# Shaping a minibinder against Pcc1

A tyrosine stood at one end of our binding site, offering both a ring to lean against and a hydroxyl for hydrogen bonding. It belonged to the target, transcription factor Pcc1 from Methanomicrobiales. Every structure and every change in binding described here was computed rather than measured.

The target sequence, possibly one domain of the protein: MSSPLRMPYEAVFEFKTPMAVRIFESVVPESEDMGRSFASVKLEGENRISLFVQAEDVSALRAALNTWLRLINIADEMQEVVNP

The starting binder, 72 residues long: QGILEEYGVTPEEFEEFLREAPIEGEDGEPYTRFRLEVDGEEIAIVTLRAPDASERRELRRFAIAKAAAFLQ

Predicted complex (target, then binder):
């Protein structure tokens, strides 16, 4: 459900990574409409994955980004033997 | 705030490691777009939209810190 101008805060991260497909497959089951915020992940190609987030205010945007970027980061770490 | 220290990198060291190159949306625009690069190679393009310039500036710092975690 989209609401015009009720979510003026927006962030798009377009990552270039050779693991884009694996990251997408790991996080796509988590993609859902969160009511007051909206987030989705899109596979742009085998080497490109994008995260799109909209929110009503800056705090909601940061919270959504924390969640989704952490999920993407964890998925990326699981591609090989990686310790932070 | 403090995310970089959690990963053991100071803000000054982080800026040298991860570079940003503005693309558009600077003067008076409600958005900003920039490319994040490591050693001259693009790793991400980030677009941020916020009506308040100070919030947009804070979001930019937040976004860069989060991208650093992704690179590690």
């Amino acid at each position: 459900m989209s609401s015009p101008l009720r979510m003026p805060y927006e962030a798009v991260f377009e990552f270039k990574t050779p693991m884009a497909v694996r990251i997408f497959e790991s996080v796509v089951p988590e993609s859902e409409d969160m009511g007051r915020s909206f987030a989705s992940v899109k596979l742009e190609g085998e080497n490109r994955i994008s995260l799109f987030v909209q929110a009503e205010d800056v705090s909601a945007l940061r919270a959504a980004l924390n969640t989704w970027l952490r999920l993407i980061n964890i998925a990326d770490e699981m591609q090989e033997v990686v310790n932070p | 705030q403090g995310i970089l220290e959690e990963y053991g990198v100071t803000p000054e060291e982080f800026e040298e490691f991860l570079r940003e190159a503005p693309i558009e949306g600077e003067d008076g625009e409600p958005y900003t777009r920039f490319r994040l690069e490591v050693d001259g190679e693009e790793i991400a393009i980030v677009t941020l939209r916020a009506p308040d310039a100070s919030e947009r500036r804070e979001l930019r710092r937040f976004a860069i810190a989060k991208a650093a975690a992704f690179l590690q």

That tyrosine was the target's Tyr9. Beside it, the binder's third strand paired with the target strand running from Glu10 to Lys16, while the binder's second helix lay against the target's helical face, from Val58 to Asp76. Each trial mutated the best binder so far, which we will call the template.

## Trial 1: A67V

Ala67, in the binder's second helix, had no lasting contact with the target. A67V was worth a look, because it improved predicted binding, and the variant became the template. The valine rested against target Phe13, so its extra methyl groups probably filled space that alanine had left open.

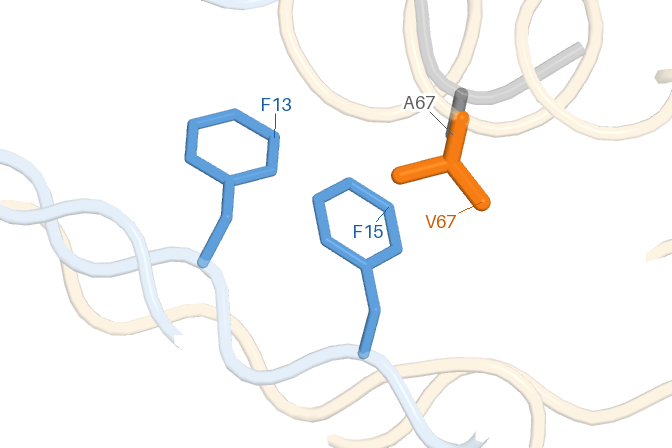
A67V beside target Phe13 and Phe15, with the old side chain gray, the new one orange and the target's residues blue. Only one of the repeated predictions is pictured each time, with dashes for its possible hydrogen bonds; the description keeps to bonds found in a majority of the models.

## Trial 2: A21E+I45K+E55S

The binder's Ala21, in the first strand, had no steady partner. Its third-strand Ile45 paired backbones with target Glu14 and leaned against it, while its second-helix Glu55 touched and hydrogen-bonded to target Tyr9. Of the two, the template and the A21E+I45K+E55S variant, the better predicted binder was the variant, which was carried forward.

Glu21 stayed out of contact, Lys45 kept isoleucine's contacts, and Ser55 lay against target Tyr9 and Val58 without the hydrogen bond. The binder's Asp27 and Tyr31 engaged target Arg6, while its Arg33 lost a salt bridge to target Glu14. Lysine may have suited that acidic neighbor, but no single mutation could be credited.

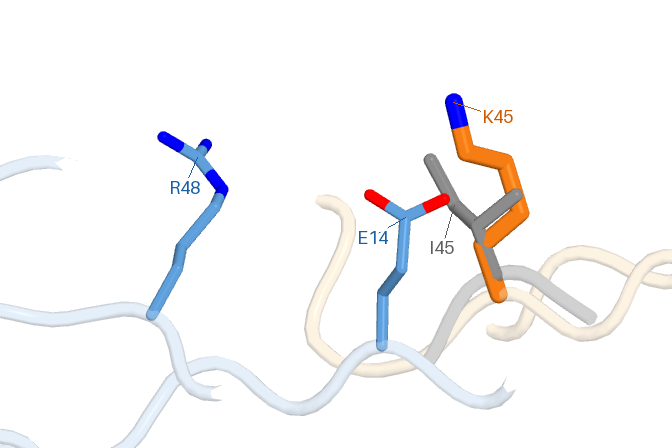
I45K with target Glu14 and Arg48.

## Trial 3: I3L+K45E+L59F

The binder's Ile3, in a loop, grazed target Lys16. Its Lys45 faced target Glu14, and its second-helix Leu59 nestled against target Val58 and Leu61. I3L+K45E+L59F made predicted binding far weaker, so the template stayed.

Leu3 made the same faint contact, but Glu45 put a negative charge beside target Glu14, and Phe59 met target Ala11, Leu61 and Leu65. Charge repulsion, an oversized ring or both could have been responsible.

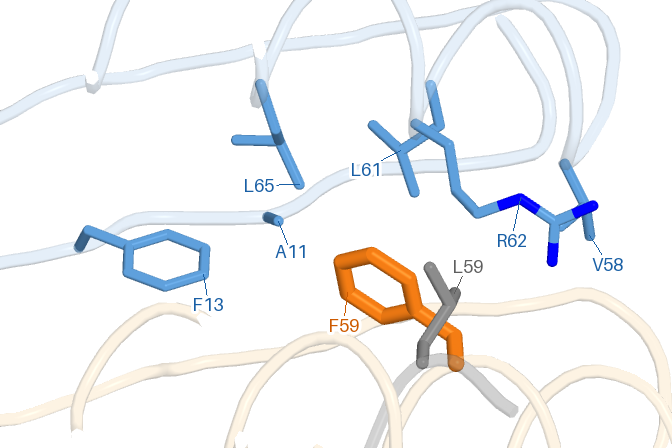
L59F among target Ala11, Phe13, Val58, Leu61, Arg62 and Leu65.

## Trial 4: K45N

Here the binder's Lys45, lying against target Glu14, changed alone. Computationally, the binder carrying K45N bound comparably to the template, which was kept. Asparagine gave up the packing but preserved the backbone hydrogen bond, suggesting that strand pairing mattered more here than positive charge.

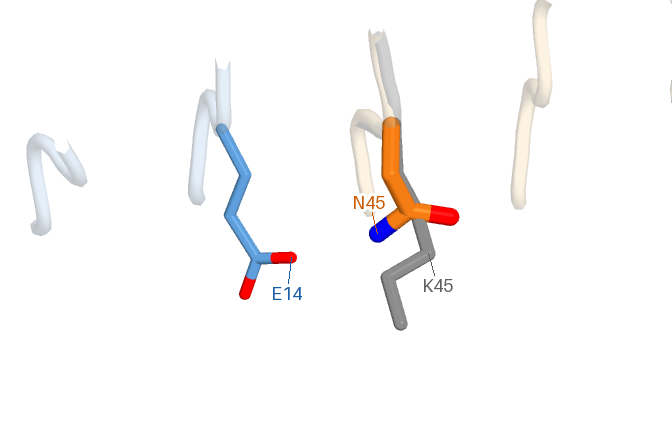
K45N opposite target Glu14.

## Trial 5: I3D

Ile3, near the binder's amino terminus, only brushed target Lys16. What I3D did to predicted binding was weaken it, and the mutation was dropped. Aspartate found no steady partner. The position may have preferred a nonpolar side chain, but so faint a lost contact hardly explained the result.

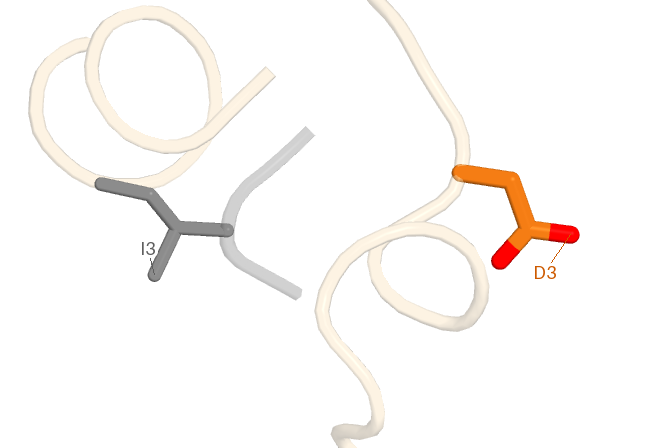
I3D, with the old binder laid onto the new pose and no target residue near enough to draw.

## Trial 6: F62E

Phe62, in the binder's second helix, spread across target Arg62, Leu65 and Asn66. F62E was worth a look, because it barely moved predicted binding despite the very different chemistry. The template stayed. Glutamate kept only target Arg62, now with a salt bridge, which perhaps offset the lost packing.

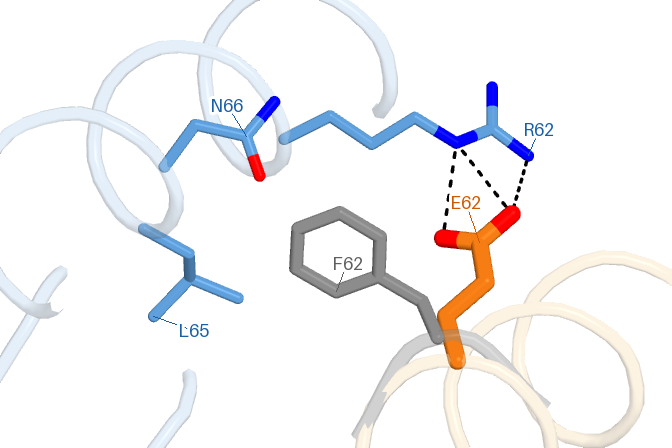
F62E facing target Arg62, Leu65 and Asn66.

## Trial 7: E42T+A63L+K66L

The binder's third-strand Glu42 grazed target Lys16. In its second helix, Ala63 sat against target Phe13, while Lys66 hydrogen-bonded to target Asn66 and touched target Leu69. Of the template and the E42T+A63L+K66L variant, the better predicted binder was the template.

Thr42 merely skimmed target Arg48, and Leu63 traded target Phe13 for a faint touch on target Leu65. Leu66 met target Leu65 and Leu69 but lost the hydrogen bond. That loss, or crowding at binder position 63, plausibly outweighed the added nonpolar surface.

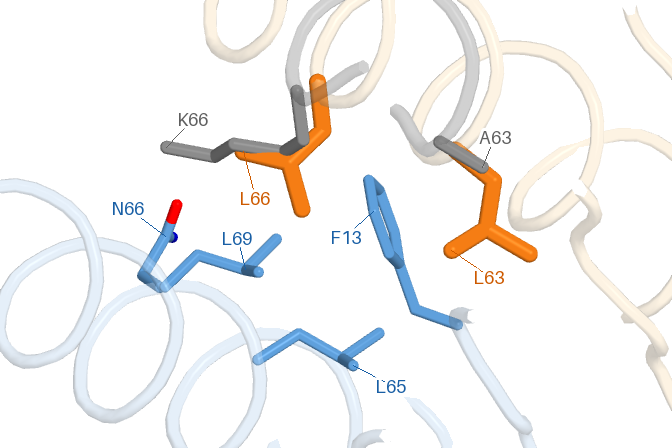
K66L and A63L with target Phe13, Leu65, Asn66 and Leu69.

## Trial 8: F62L

The binder's Phe62, still covering target Arg62, Leu65 and Asn66, now became leucine. F62L made predicted binding little different and was not adopted. Leucine held on to target Arg62 and Leu65. Together with the glutamate result, this suggested that the aromatic ring was dispensable.

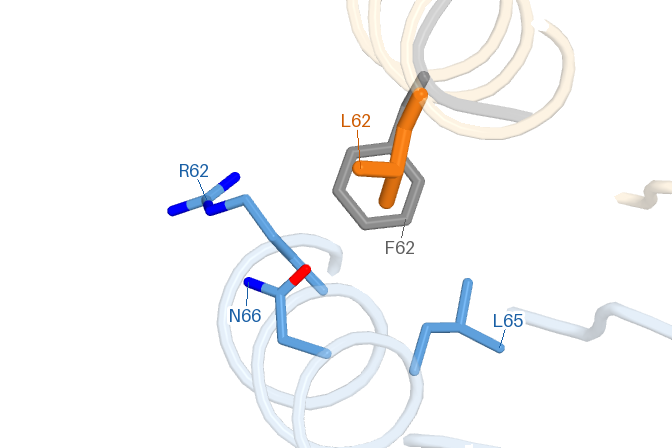
F62L against target Arg62, Leu65 and Asn66.

## Trial 9: E41W+S55W

The binder's third-strand Glu41 lay against target Lys16 in a salt bridge, and its Ser55 touched target Tyr9 and Val58. Computationally, the binder carrying E41W+S55W bound unfavorably compared with the template, and was set aside.

Trp41 scarcely reached that lysine, and Trp55 found only the partners serine already had. The broken salt bridge was a likely cost, although bulk at binder position 55 may have contributed.

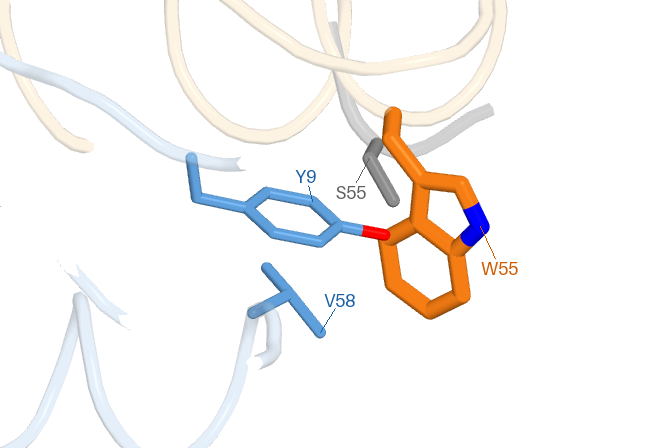
S55W beside target Tyr9 and Val58.

## Trial 10: E29D+A50V+F62Q

The binder's second-strand Glu29 formed a salt bridge with target Arg6, its loop residue Ala50 touched target Tyr9, and its Phe62 lay on the target helix. What E29D+A50V+F62Q did to predicted binding was leave it about as it was, so the template remained.

Asp29 and Val50 preserved their predecessors' contacts, while Gln62 only brushed target Arg62. Once again, packing at binder position 62 seemed to count for little.

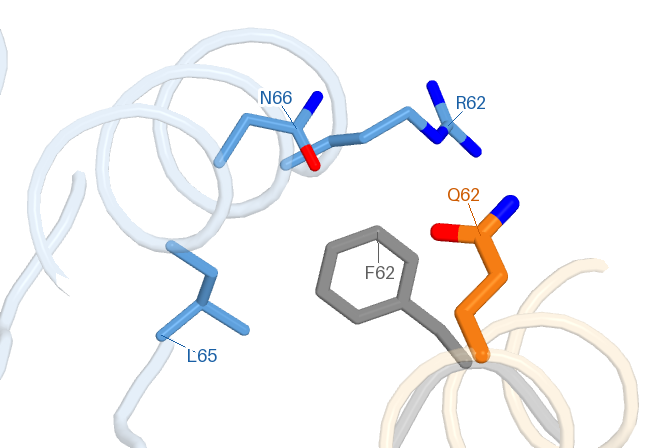
F62Q with target Arg62, Leu65 and Asn66.

## Trial 11: K66Q+F70R

The binder's Lys66 engaged target Asn66 and Leu69, and one helical turn along, its Phe70 rested on target Phe15 and Ile72. K66Q+F70R was worth a look, because it impaired predicted binding despite a new salt bridge. It was not kept.

Gln66 retained both contacts. Arg70 still touched target Phe15 but left target Ile72 for Asn73 and Asp76, pairing its charge with the aspartate. Bringing a charge into a partly nonpolar patch may have cost more than the bridge repaid, though neither mutation was tested alone.

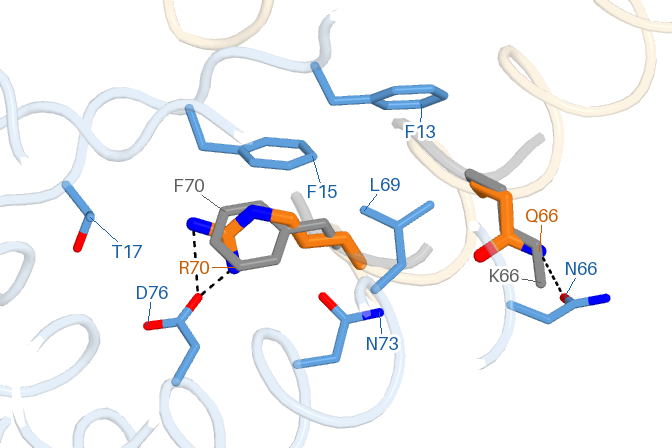
F70R and K66Q with target residues including Phe15, Asn66, Leu69, Asn73 and Asp76.

## Trial 12: K45V+F70Y+L71I

The binder's Lys45 lay against target Glu14, its Phe70 touched target Phe15 and Ile72, and its neighboring Leu71 grazed target Phe15. Between the template and the K45V+F70Y+L71I variant, the better modelled binder was the template.

Val45 kept lysine's contacts, Tyr70 exchanged target Ile72 for Asn73, and Ile71 had no steady partner. The binder's Val67 also lost contact with target Phe15. Looser packing around that ring was one possible explanation.

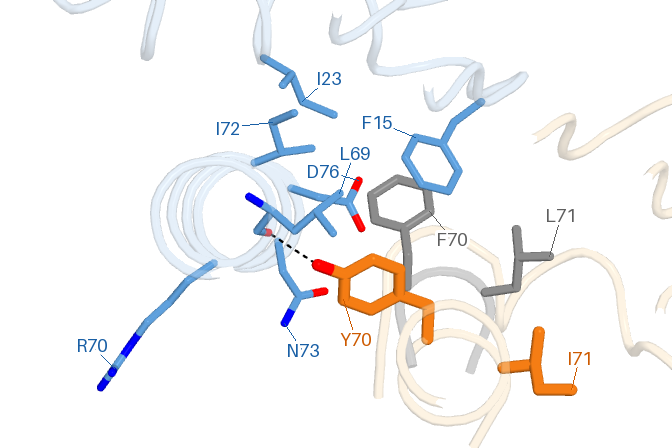
F70Y and L71I near target residues including Phe15, Ile72 and Asn73.

## Trial 13: L59K

The binder's Leu59, seated against target Val58 and Leu61, was now mutated by itself. L59K made predicted binding far weaker and was discarded.

Lysine made no lasting contact, and the binder's Asp27 and Tyr31 lost their bonds to target Arg6. This nonpolar patch probably could not compensate a charged group for the water it would have to shed. Phenylalanine had also appeared in a much poorer variant, so shape may have mattered as well as hydrophobicity.

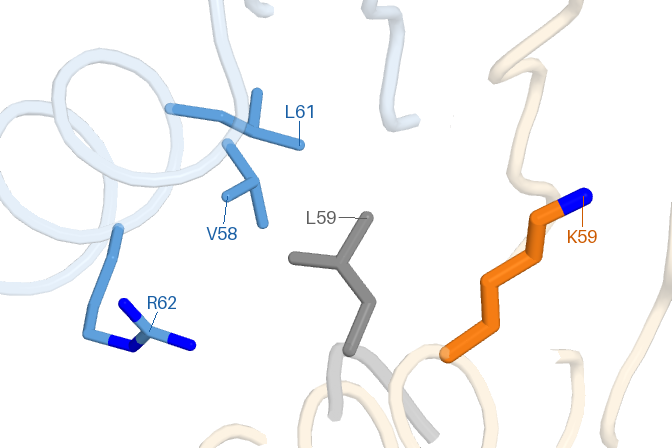
L59K with target Val58, Leu61 and Arg62.

## Trial 14: V46F+P51Y+F70Y

The binder's third-strand Val46 touched target Phe13, its loop residue Pro51 lay on target Pro8 and Tyr9, and its Phe70 met target Phe15 and Ile72. Computationally, the binder carrying V46F+P51Y+F70Y bound very unfavorably compared with the template, which stayed.

All of those contacts survived, and Tyr70 even added a hydrogen bond to target Asp76, so the contacts did not explain the loss. Crowding by larger rings, or a loop deprived of proline's rigidity, remained possibilities.

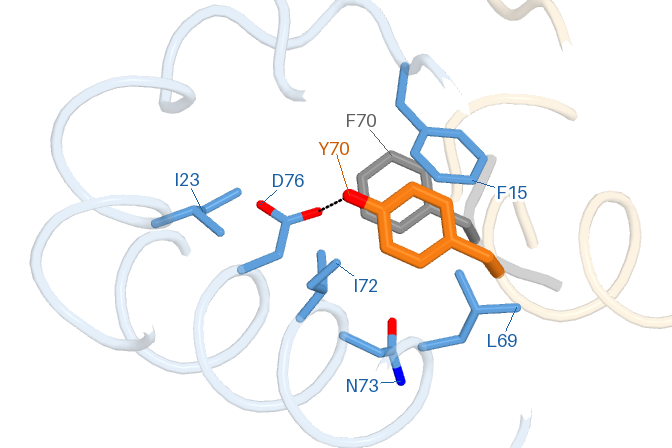
F70Y among target residues including Phe15, Ile72, Asn73 and Asp76.

## Trial 15: R49F+A50M+P51Y

Arg49, ending the binder's third strand, held target Glu10 through backbone pairing and a salt bridge, and hydrogen-bonded to the backbone of target Met7 and Pro8. The binder's Ala50 touched target Tyr9, and its Pro51 target Pro8 and Tyr9. What R49F+A50M+P51Y did to predicted binding was weaken it greatly, and the template was retained.

Phe49 stayed paired with target Glu10 but lost arginine's other polar bonds. Met50 still touched target Tyr9, whereas Tyr51 kept only target Pro8. The lost polar network was a plausible cause, but notice that P51Y was shared with the previous large drop.

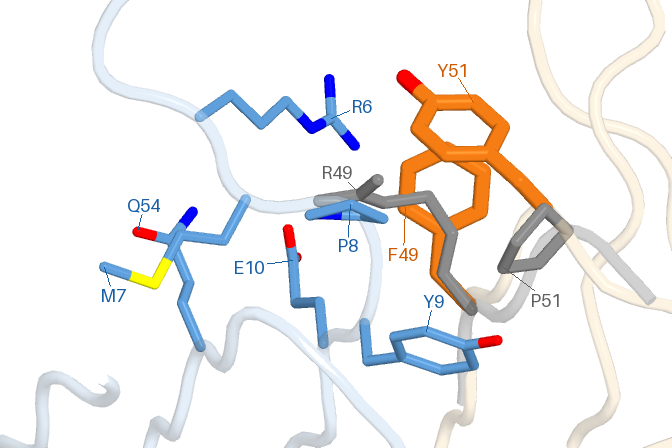
R49F and P51Y with target Arg6, Met7, Pro8, Tyr9, Glu10 and Gln54.

## Trial 16: P30L+F70L

The binder's second-strand Pro30 had no steady target contact, while its Phe70 rested on target Phe15 and Ile72. P30L+F70L was worth a look, because it improved predicted binding, and the variant became the template.

Leu30 remained out of contact, and Leu70 touched target Phe15 and Asn73. The binder's amino-terminal loop also engaged: Ile3 made a backbone hydrogen bond to target Asn73 and touched target Asp76, while Leu4 reached target Phe15. A smaller nonpolar residue at position 70 may have made room for that loop, as arginine and tyrosine would not, although an indirect effect of P30L could not be excluded.

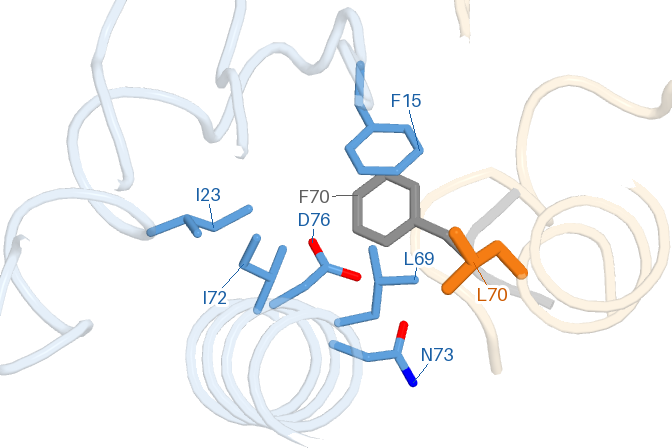
F70L with target Phe15, Ile23, Leu69, Ile72, Asn73 and Asp76.

## Trial 17: P22E

Pro22, in the binder's first strand, made no lasting contact with the target. Of the two, the template and the P22E variant, neither was clearly the better predicted binder, so the template stayed. Glutamate found no partner either, which probably explained the indifference.

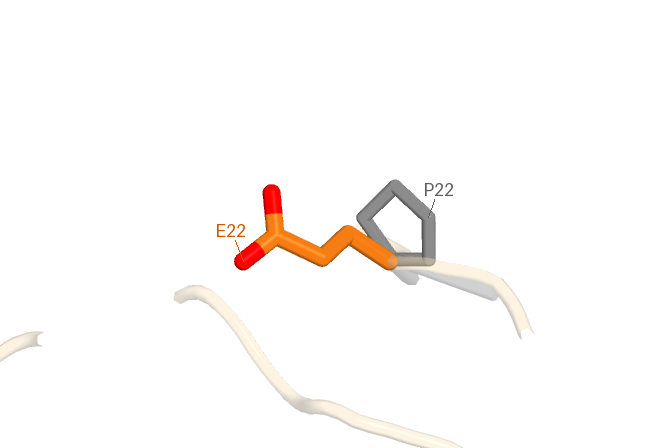
P22E, with no target residue near enough to draw.

## The resulting design and what the predictions favored

The best design overall carried A21E+P30L+I45K+E55S+A67V+F70L. It was predicted to bind far better than the starting binder, and its interface was modelled with confidence.

Its sequence: QGILEEYGVTPEEFEEFLREEPIEGEDGELYTRFRLEVDGEEIAKVTLRAPDASSRRELRRFAIAKVAALLQ

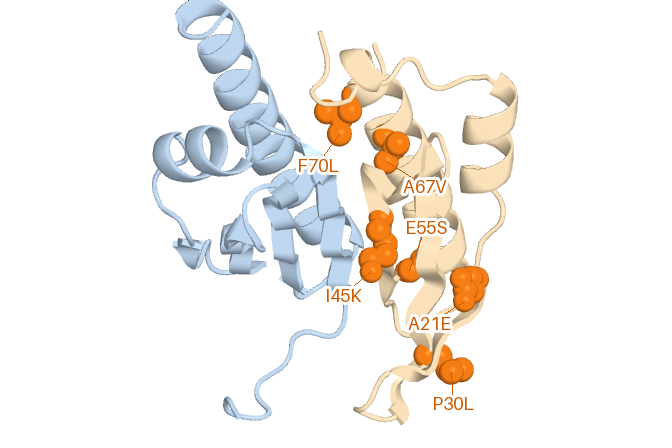
The whole final complex, with the target pale blue, the binder pale orange and the side chains that differ from the start as orange spheres.

So what did this target want? First, the predictions favored a paired strand, with binder positions 43, 45, 47 and 49 bonded to the backbone of target Lys16, Glu14, Val12 and Glu10. Lysine or asparagine served at binder position 45, whereas glutamate was suspect. The binder's Glu41 and Arg49 complemented target Lys16 and Glu10 and, like its Pro51 beside target Tyr9, seemed worth keeping, although each was only changed alongside other mutations.

Second, they favored modestly sized nonpolar side chains along the binder's helix: leucine at 59 against target Val58 and Leu61, valine at 67 against target Phe13 and, less certainly, alanine at 63 and leucine at 70. Binder position 66 may have benefited from hydrogen bonding to target Asn66, while position 62 tolerated varied chemistry.

Finally, the predictions argued most directly against lysine at binder position 59 and aspartate at position 3. More tentatively, they disfavored bulky aromatics at positions 41, 46, 49, 51, 55 and 59, and arginine or tyrosine at 70. In these models, a side chain's fit appeared to matter more than its size or an extra polar bond.